# Substitutions in a minibinder against a DinB superfamily protein

The target is a DinB superfamily protein from the Bacteroidota/Chlorobiota group.

Target sequence: MMLAAILKIIERDIDKLSFEIEQFHKEENLWVTKGGITNSSGNLCMHLIGNLKTYIGKNIGQFPYQRDREFEFTCRNIPKSKLLEEIQETKQIIIISLSNMDPDILDQPYIEDVLGFEMTNTYFLIHLTTHLSYHLGQINYLRRMLEIN

Starting binder sequence: GKSKKELTQEIIEEFKDDPKVQVKLAAFVHEAAELDPEFAEKFVKQVKKKKVKTSKGGQKVVLELVKKNPKYAPLLKLLKKLA

Predicted complex (target, then binder):
């Protein structure tokens, strides 16, 4: 019940991320910031990919992944088609990882104290859904502001 | 026979040094096991026996299994996952 709901929400929002990236009709806007905005949509997309591949793909699904968090925020000019490919790869990793997860461990501690305290798998998975939605909202607003004529 | 979880974990372990091939084969096996667990188990066994290194090698295994037993023809719709 809980795990299936978490998976459905993450699937929905990964699909929304794919849609948002696809809707950048001027590819250079993926790498633009304005005003007090510190992270571009492209960097937020790379950050979400690295975050999900690490905390779900590697830590739950056993898919090897070497994270480079610095690169997530310093990379520039990655082609839109490459971002879309990476999003789809991440989606498949998440589906497999959470579909194979034993629901009986949801109340047990997550393998890593990512937030600075001990937390259950349930707590951290819910955190990851809110983290994805938060940055997705940032990407949506950046796109709408930058893609006006 | 082996569960969907067991079959996908075998692929994840077998291909842990090649993440792009690993993900394609694991996604294929994940869906194949939902449709036909017997086929998925035979696929995993053949992939390991033949030391398949590429997703195109995985496609060849699918085609061989379908050729030997046409009841598996519906699984051909999943070939695109291995493209």
């Amino acid at each position: 019940m809980m795990l299936a709901a978490i998976l459905k929400i993450i699937e929905r929002d990964i699909d929304k991320l794919s849609f948002e990236i696809e809707q950048f009709h001027k590819e250079e806007n993926l790498w633009v910031t304005k005003g007090g905005i510190t992270n571009s949509s492209g960097n937020l997309c790379m950050h979400l990919i690295g975050n999900l591949k690490t905390y779900i793909g590697k830590n739950i699904g056993q898919f090897p992944y070497q994270r480079d968090r610095e690169f997530e925020f310093t990379c520039r000019n990655i082609p839109k088609s490459k971002l879309l490919e990476e999003i789809q790869e991440t989606k498949q990793i998440i589906i497999i990882s959470l579909s194979n997860m034993d629901p009986d461990i949801l109340d047990q501690p997550y393998i890593e104290d990512v937030l600075g305290f001990e937390m259950t798998n349930t707590y951290f998975l819910i955190h990851l859904t809110t983290h994805l939605s938060y940055h997705l909202g940032q990407i949506n607003y950046l796109r709408r502001m930058l893609e006006i004529n | 026979g082996k569960s969907k979880k067991e079959l996908t974990q075998e692929i994840i372990e077998e291909f842990k040094d090649d993440p792009k091939v690993q993900v394609k084969l694991a996604a294929f096996v994940h869906e194949a096991a939902e449709l036909d667990p017997e086929f998925a188990e035979k696929f995993v066994k053949q992939v390991k026996k033949k030391k398949v290194k590429t997703s195109k090698g995985g496609q060849k295994v699918v085609l061989e299994l379908v050729k030997k037993n046409p009841k598996y023809a519906p699984l051909l719709k999943l070939l695109k996952k291995l493209a």

All structures and binding outcomes described here are computed predictions, not measurements.

## Round 1: I12Y

I12Y in the binder is expected to lower affinity for the target sharply. I12, in helix 1, rests against target F63, whereas the tyrosine variant cannot be placed on the target with confidence. The larger ring may not fit beside F63. The starting sequence remains the working design.

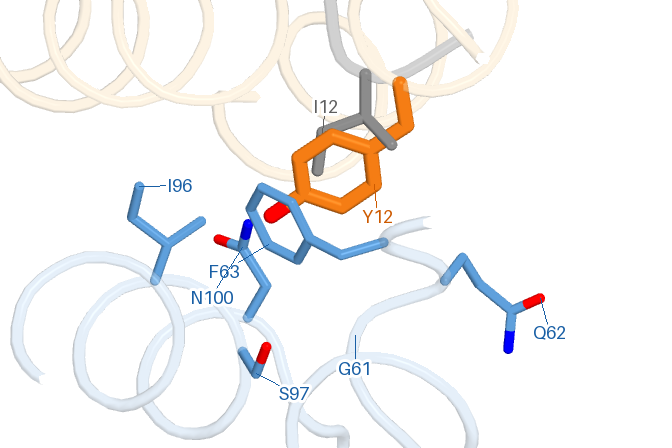
I12Y near target F63 and I96, with the old side chain gray, the new one orange and target residues blue. Only one of the repeated predictions is pictured each time, with dashes for its possible hydrogen bonds; the text counts only contacts that most of the models share.

## Round 2: A83S

With A83S swapped in, the binder is predicted to bind much like the working design. Neither residue makes a lasting target contact from this C-terminal loop position, which probably explains the indifference. A83 is retained.

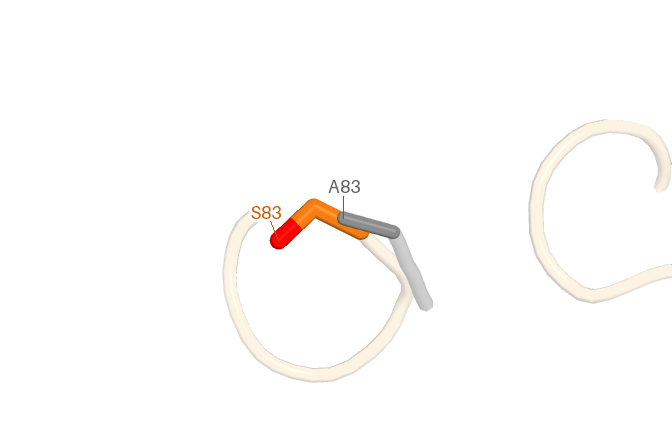
A83S, with no target residue near enough to be drawn.

## Round 3: A27H

If the binder takes on A27H, its predicted engagement with the target is impaired. Both alanine and histidine lie against target Q92 from helix 2, so the contacts do not explain the decline. The substitution is dropped.

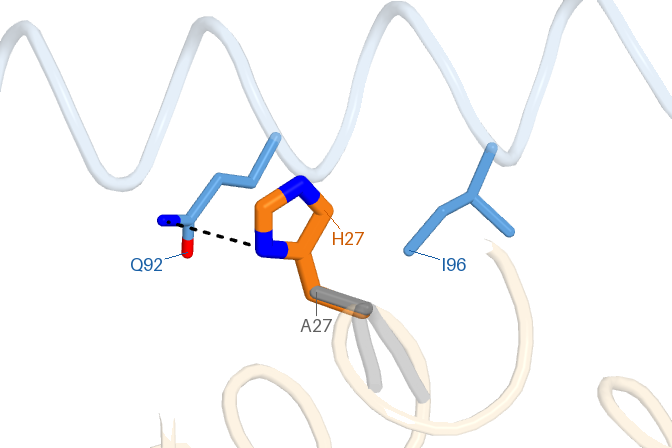
A27H beside target Q92 and I96.

## Round 4: K4Q

Under K4Q, the modelled affinity moves downward. In helix 1, lysine and glutamine alike only graze target N100. Loss of the positive charge may matter, but the contacts reveal no cause. K4 stays.

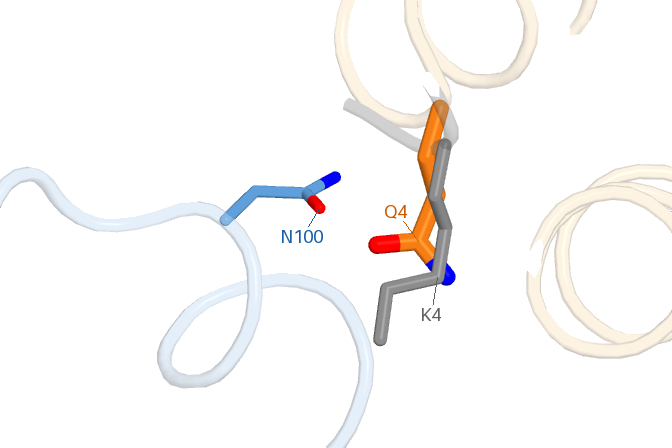
K4Q beside target N100.

## Round 5: K5N

K5N is expected to lower affinity for the target. K5, in helix 1, leans on target N100 and hydrogen-bonds to its backbone. Asparagine keeps the packing but loses the bond, plausibly because it is too short to reach. K5 is kept.

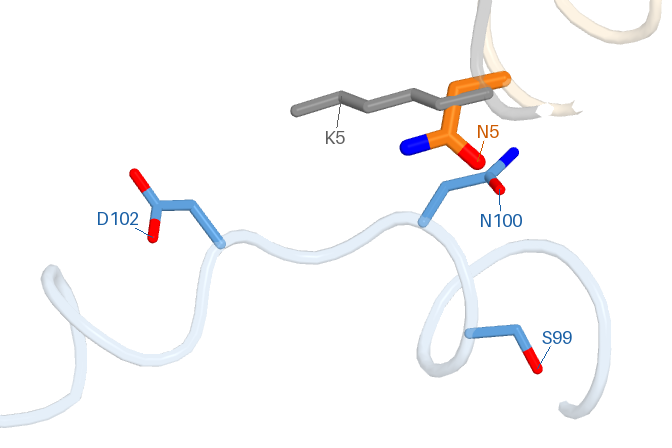
K5N with target S99, N100 and D102.

## Round 6: I12V

Swapping in I12V yields a binder predicted to be weaker. Valine still meets target F63, but with one carbon fewer it presumably covers the ring less well. Together with the tyrosine result, this suggests a snug site suited to isoleucine, which is retained.

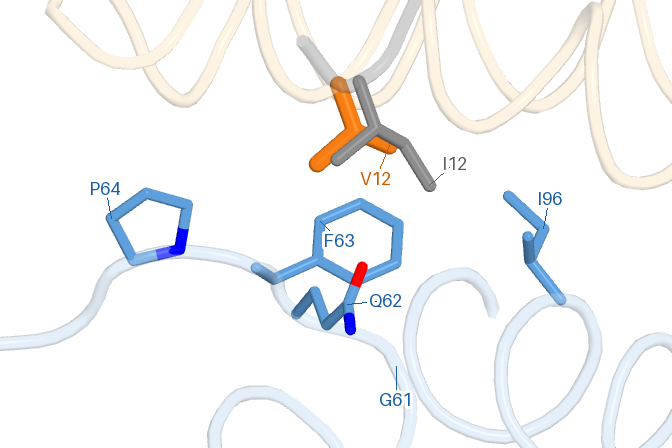
I12V with target loop residues G61 to P64 and target I96.

## Round 7: A27I

If the binder acquires A27I, its modelled engagement is severely impaired. Isoleucine keeps the contact with target Q92 and adds target I96. Elsewhere, binder T8 loses its hydrogen bond to target N100, and binder K20 loses its salt bridge to target E89, although it also escapes the like charge of target K82. The branched side chain may shift the binder, trading polar contacts for local packing. A27 stays.

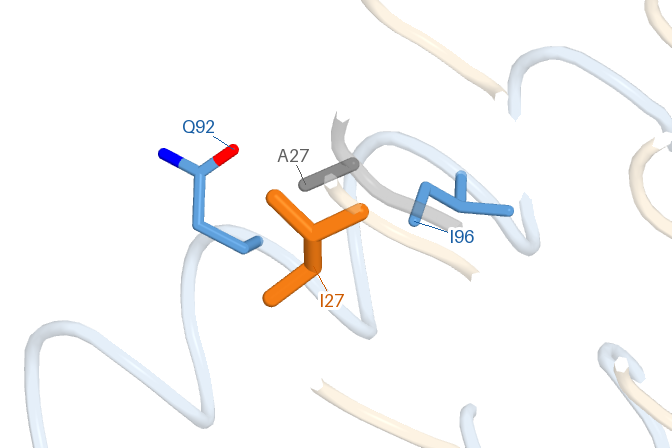
A27I beside target Q92 and I96.

## Round 8: A27D

Under A27D, the computed affinity falls steeply. Where alanine sits against target Q92, aspartate leaves the complex without a reliable predicted arrangement. The cost of partly burying a carboxylate is one possible cause. The working design is unchanged.

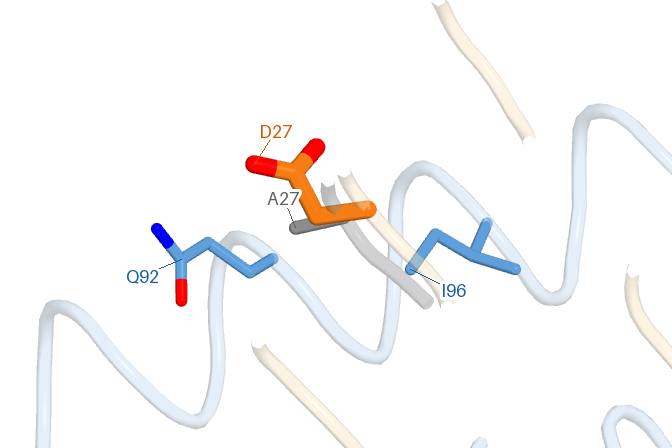
A27D near target Q92 and I96.

## Round 9: H30N

H30N in the binder is expected to raise affinity for the target. Histidine at this helix 2 position packs against target I96; asparagine preserves that contact and adds hydrogen bonds to target S99 and N100. Its compact amide, both donor and acceptor, appears well matched to these polar neighbours.

Binder K4 and Q9 also gain hydrogen bonds to the target backbone, at S99 and G61 respectively. Binder K20 switches its salt bridge from target E89 to E85, and binder V23 parts from target F63. H30N is carried into the working design.

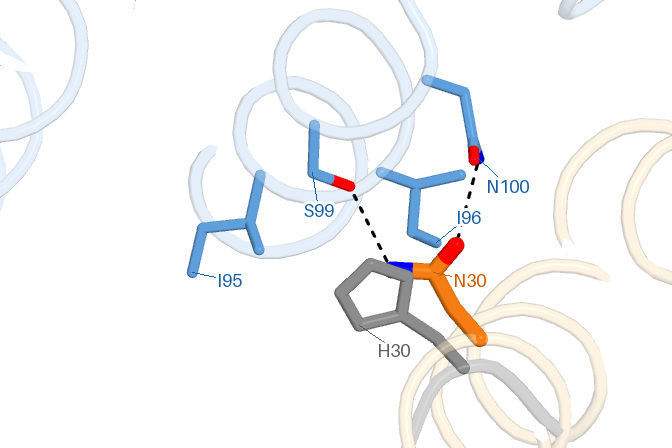
H30N with target I95, I96, S99 and N100.

## Round 10: N30Y

With N30Y swapped in, the binder ends up far weaker in the prediction. Tyrosine packs against and hydrogen-bonds to target S99, but gives up asparagine's contacts with target I96 and N100. Binder K4 loses its bond to the target S99 backbone, and new salt bridges from binder K20 to target E86 and E89 do not compensate. Like histidine, tyrosine may be too bulky to lie where the amide does. N30 is kept.

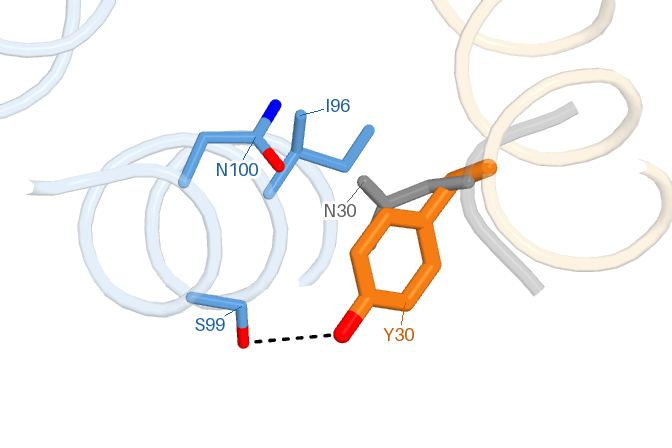
N30Y with target I96, S99 and N100.

## Round 11: A27V

If the binder takes on A27V, its engagement is expected to suffer. Valine touches target Q92 as alanine does, but binder N30, one helical turn away, loses contact with target I96. As with isoleucine, branching close to the backbone may disturb the seating of helix 2. The substitution is discarded.

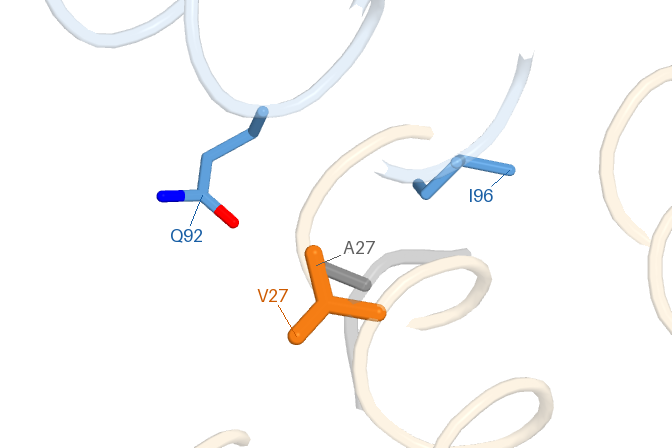
A27V beside target Q92 and I96.

## Round 12: P19R

Under P19R, the predicted affinity moves upward. Proline, early in helix 2, only brushes target E89. Arginine lies along target F63 and E89 and hydrogen-bonds to the backbone of target P64. No salt bridge appears, so the benefit may come from reach more than charge. Binder V23 meanwhile exchanges target E89 for Q92, against which binder A27 no longer packs. P19R joins H30N in the working design.

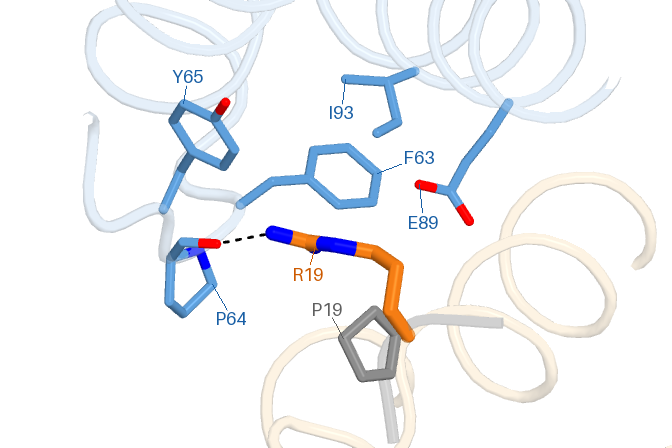
P19R with target F63, P64, Y65, E89 and I93.

## Round 13: A26M

A26M is expected to lower affinity greatly. A26, in helix 2, makes only glancing contact with target F63 and I96, and the methionine variant yields no dependable binding geometry. The gap beside these hydrophobic residues may be too narrow for a long side chain. A26 stays.

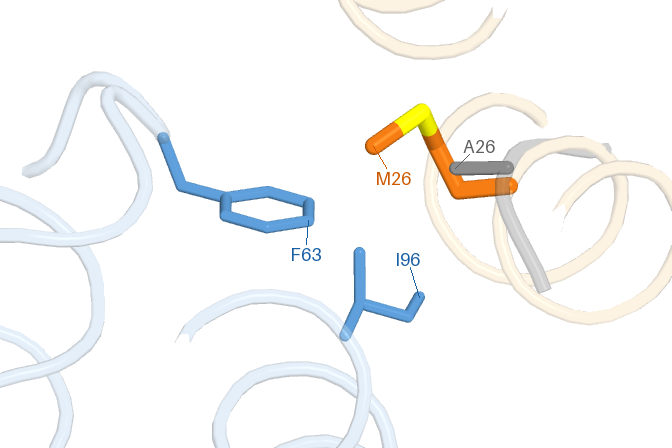
A26M near target F63 and I96.

## Round 14: K4R

Swapping in K4R leaves predicted binding about level with the working design. Both side chains hydrogen-bond to target N100 and the target S99 backbone. Packing shifts from target N100 to S99, and binder V23 regains target E89. Given the earlier decline with glutamine, a long cationic donor seems to suit this position. K4 is retained.

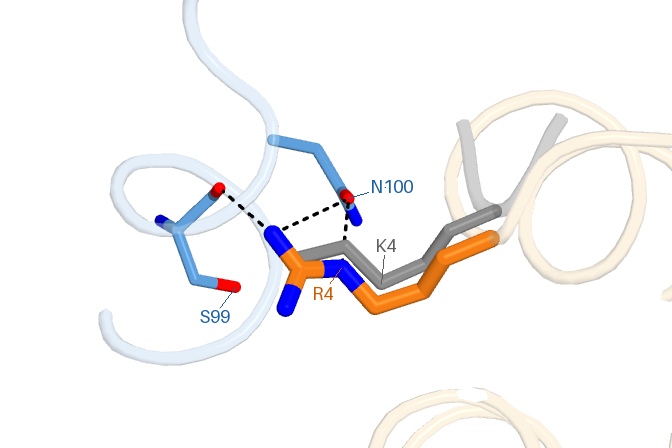
K4R beside target S99 and N100.

## Round 15: A27M

If the binder acquires A27M, its modelled engagement is preserved. Alanine now only skims target Q92 and I96, whereas methionine packs against both and against target I95. Binder R19 gains contact with target I93, but binder N30 loses target I96.

Size alone therefore seems not to explain the earlier losses here. A flexible, unbranched chain may adapt where the others cannot, although the working design has also changed since those rounds. A27 is kept.

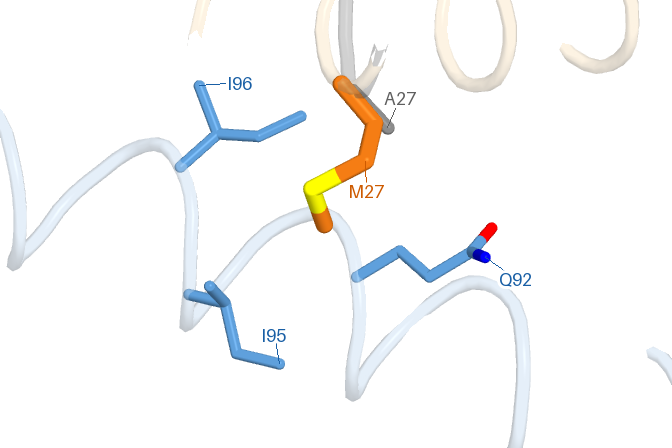
A27M with target Q92, I95 and I96.

## Round 16: R19M

Under R19M, the computed affinity is essentially unmoved. Methionine keeps target E89 and adds target I93, while giving up target F63 and the hydrogen bond to target P64. Binder V23 also regains target E89. Extra packing may offset the losses, suggesting that a positive charge is dispensable here. R19 stays.

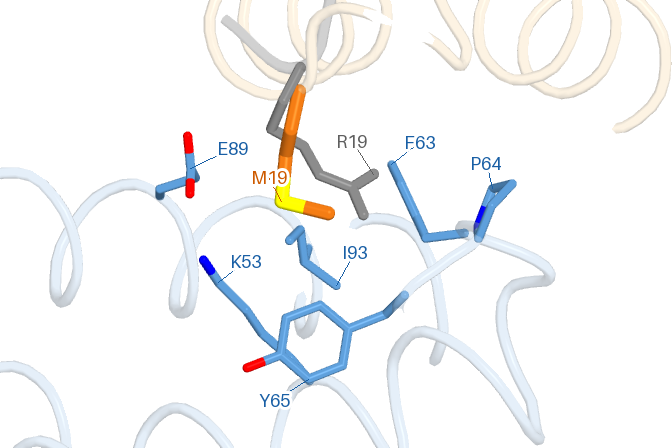
R19M with target F63, P64, E89 and I93.

## Final design: P19R and H30N

The best design overall carries P19R and H30N. It is predicted to bind far better than the starting sequence, and its interface is modelled with confidence.

Final binder sequence: GKSKKELTQEIIEEFKDDRKVQVKLAAFVNEAAELDPEFAEKFVKQVKKKKVKTSKGGQKVVLELVKKNPKYAPLLKLLKKLA

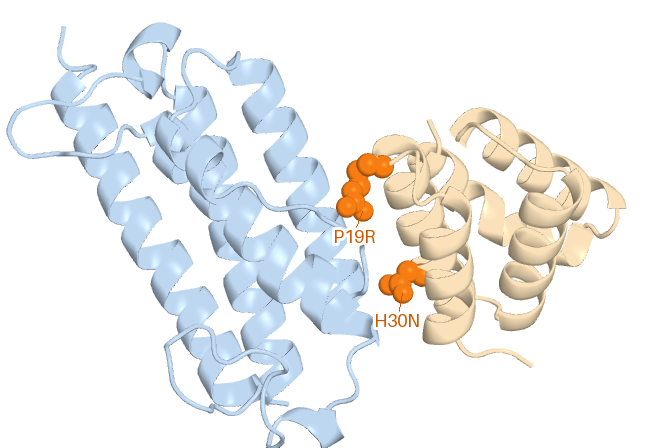
The whole final complex, with the target pale blue, the binder pale orange and the P19R and H30N side chains as orange spheres.

## What the target wants from a binder

The predictions favor a binder whose first two helices cover the target's hydrophobic F63, I93 and I96 and form hydrogen bonds around them. Binder I12 and Q22 meet target F63, with isoleucine preferred over valine or tyrosine at position 12, while binder V23 covers target Q92 and I93.

At one edge, target S99 and N100 are best served by a compact amide at binder position 30, lysine or arginine at position 4, and lysine over asparagine at position 5. At the other, a long side chain at binder position 19, either arginine or methionine, reaches target E89 and a neighbouring hydrophobic residue. Binder Q9 bonds to the target G61 backbone and binder K20 pairs with target E85, although neither binder position is tested by substitution.

The predictions disfavor aromatic rings at binder positions 12 and 30, methionine at 26, and valine, isoleucine, histidine or aspartate at 27, where alanine suffices and methionine is tolerated. A lightly contacting alanine does not necessarily mark room to fill, and added packing is best judged by its effect on the whole interface.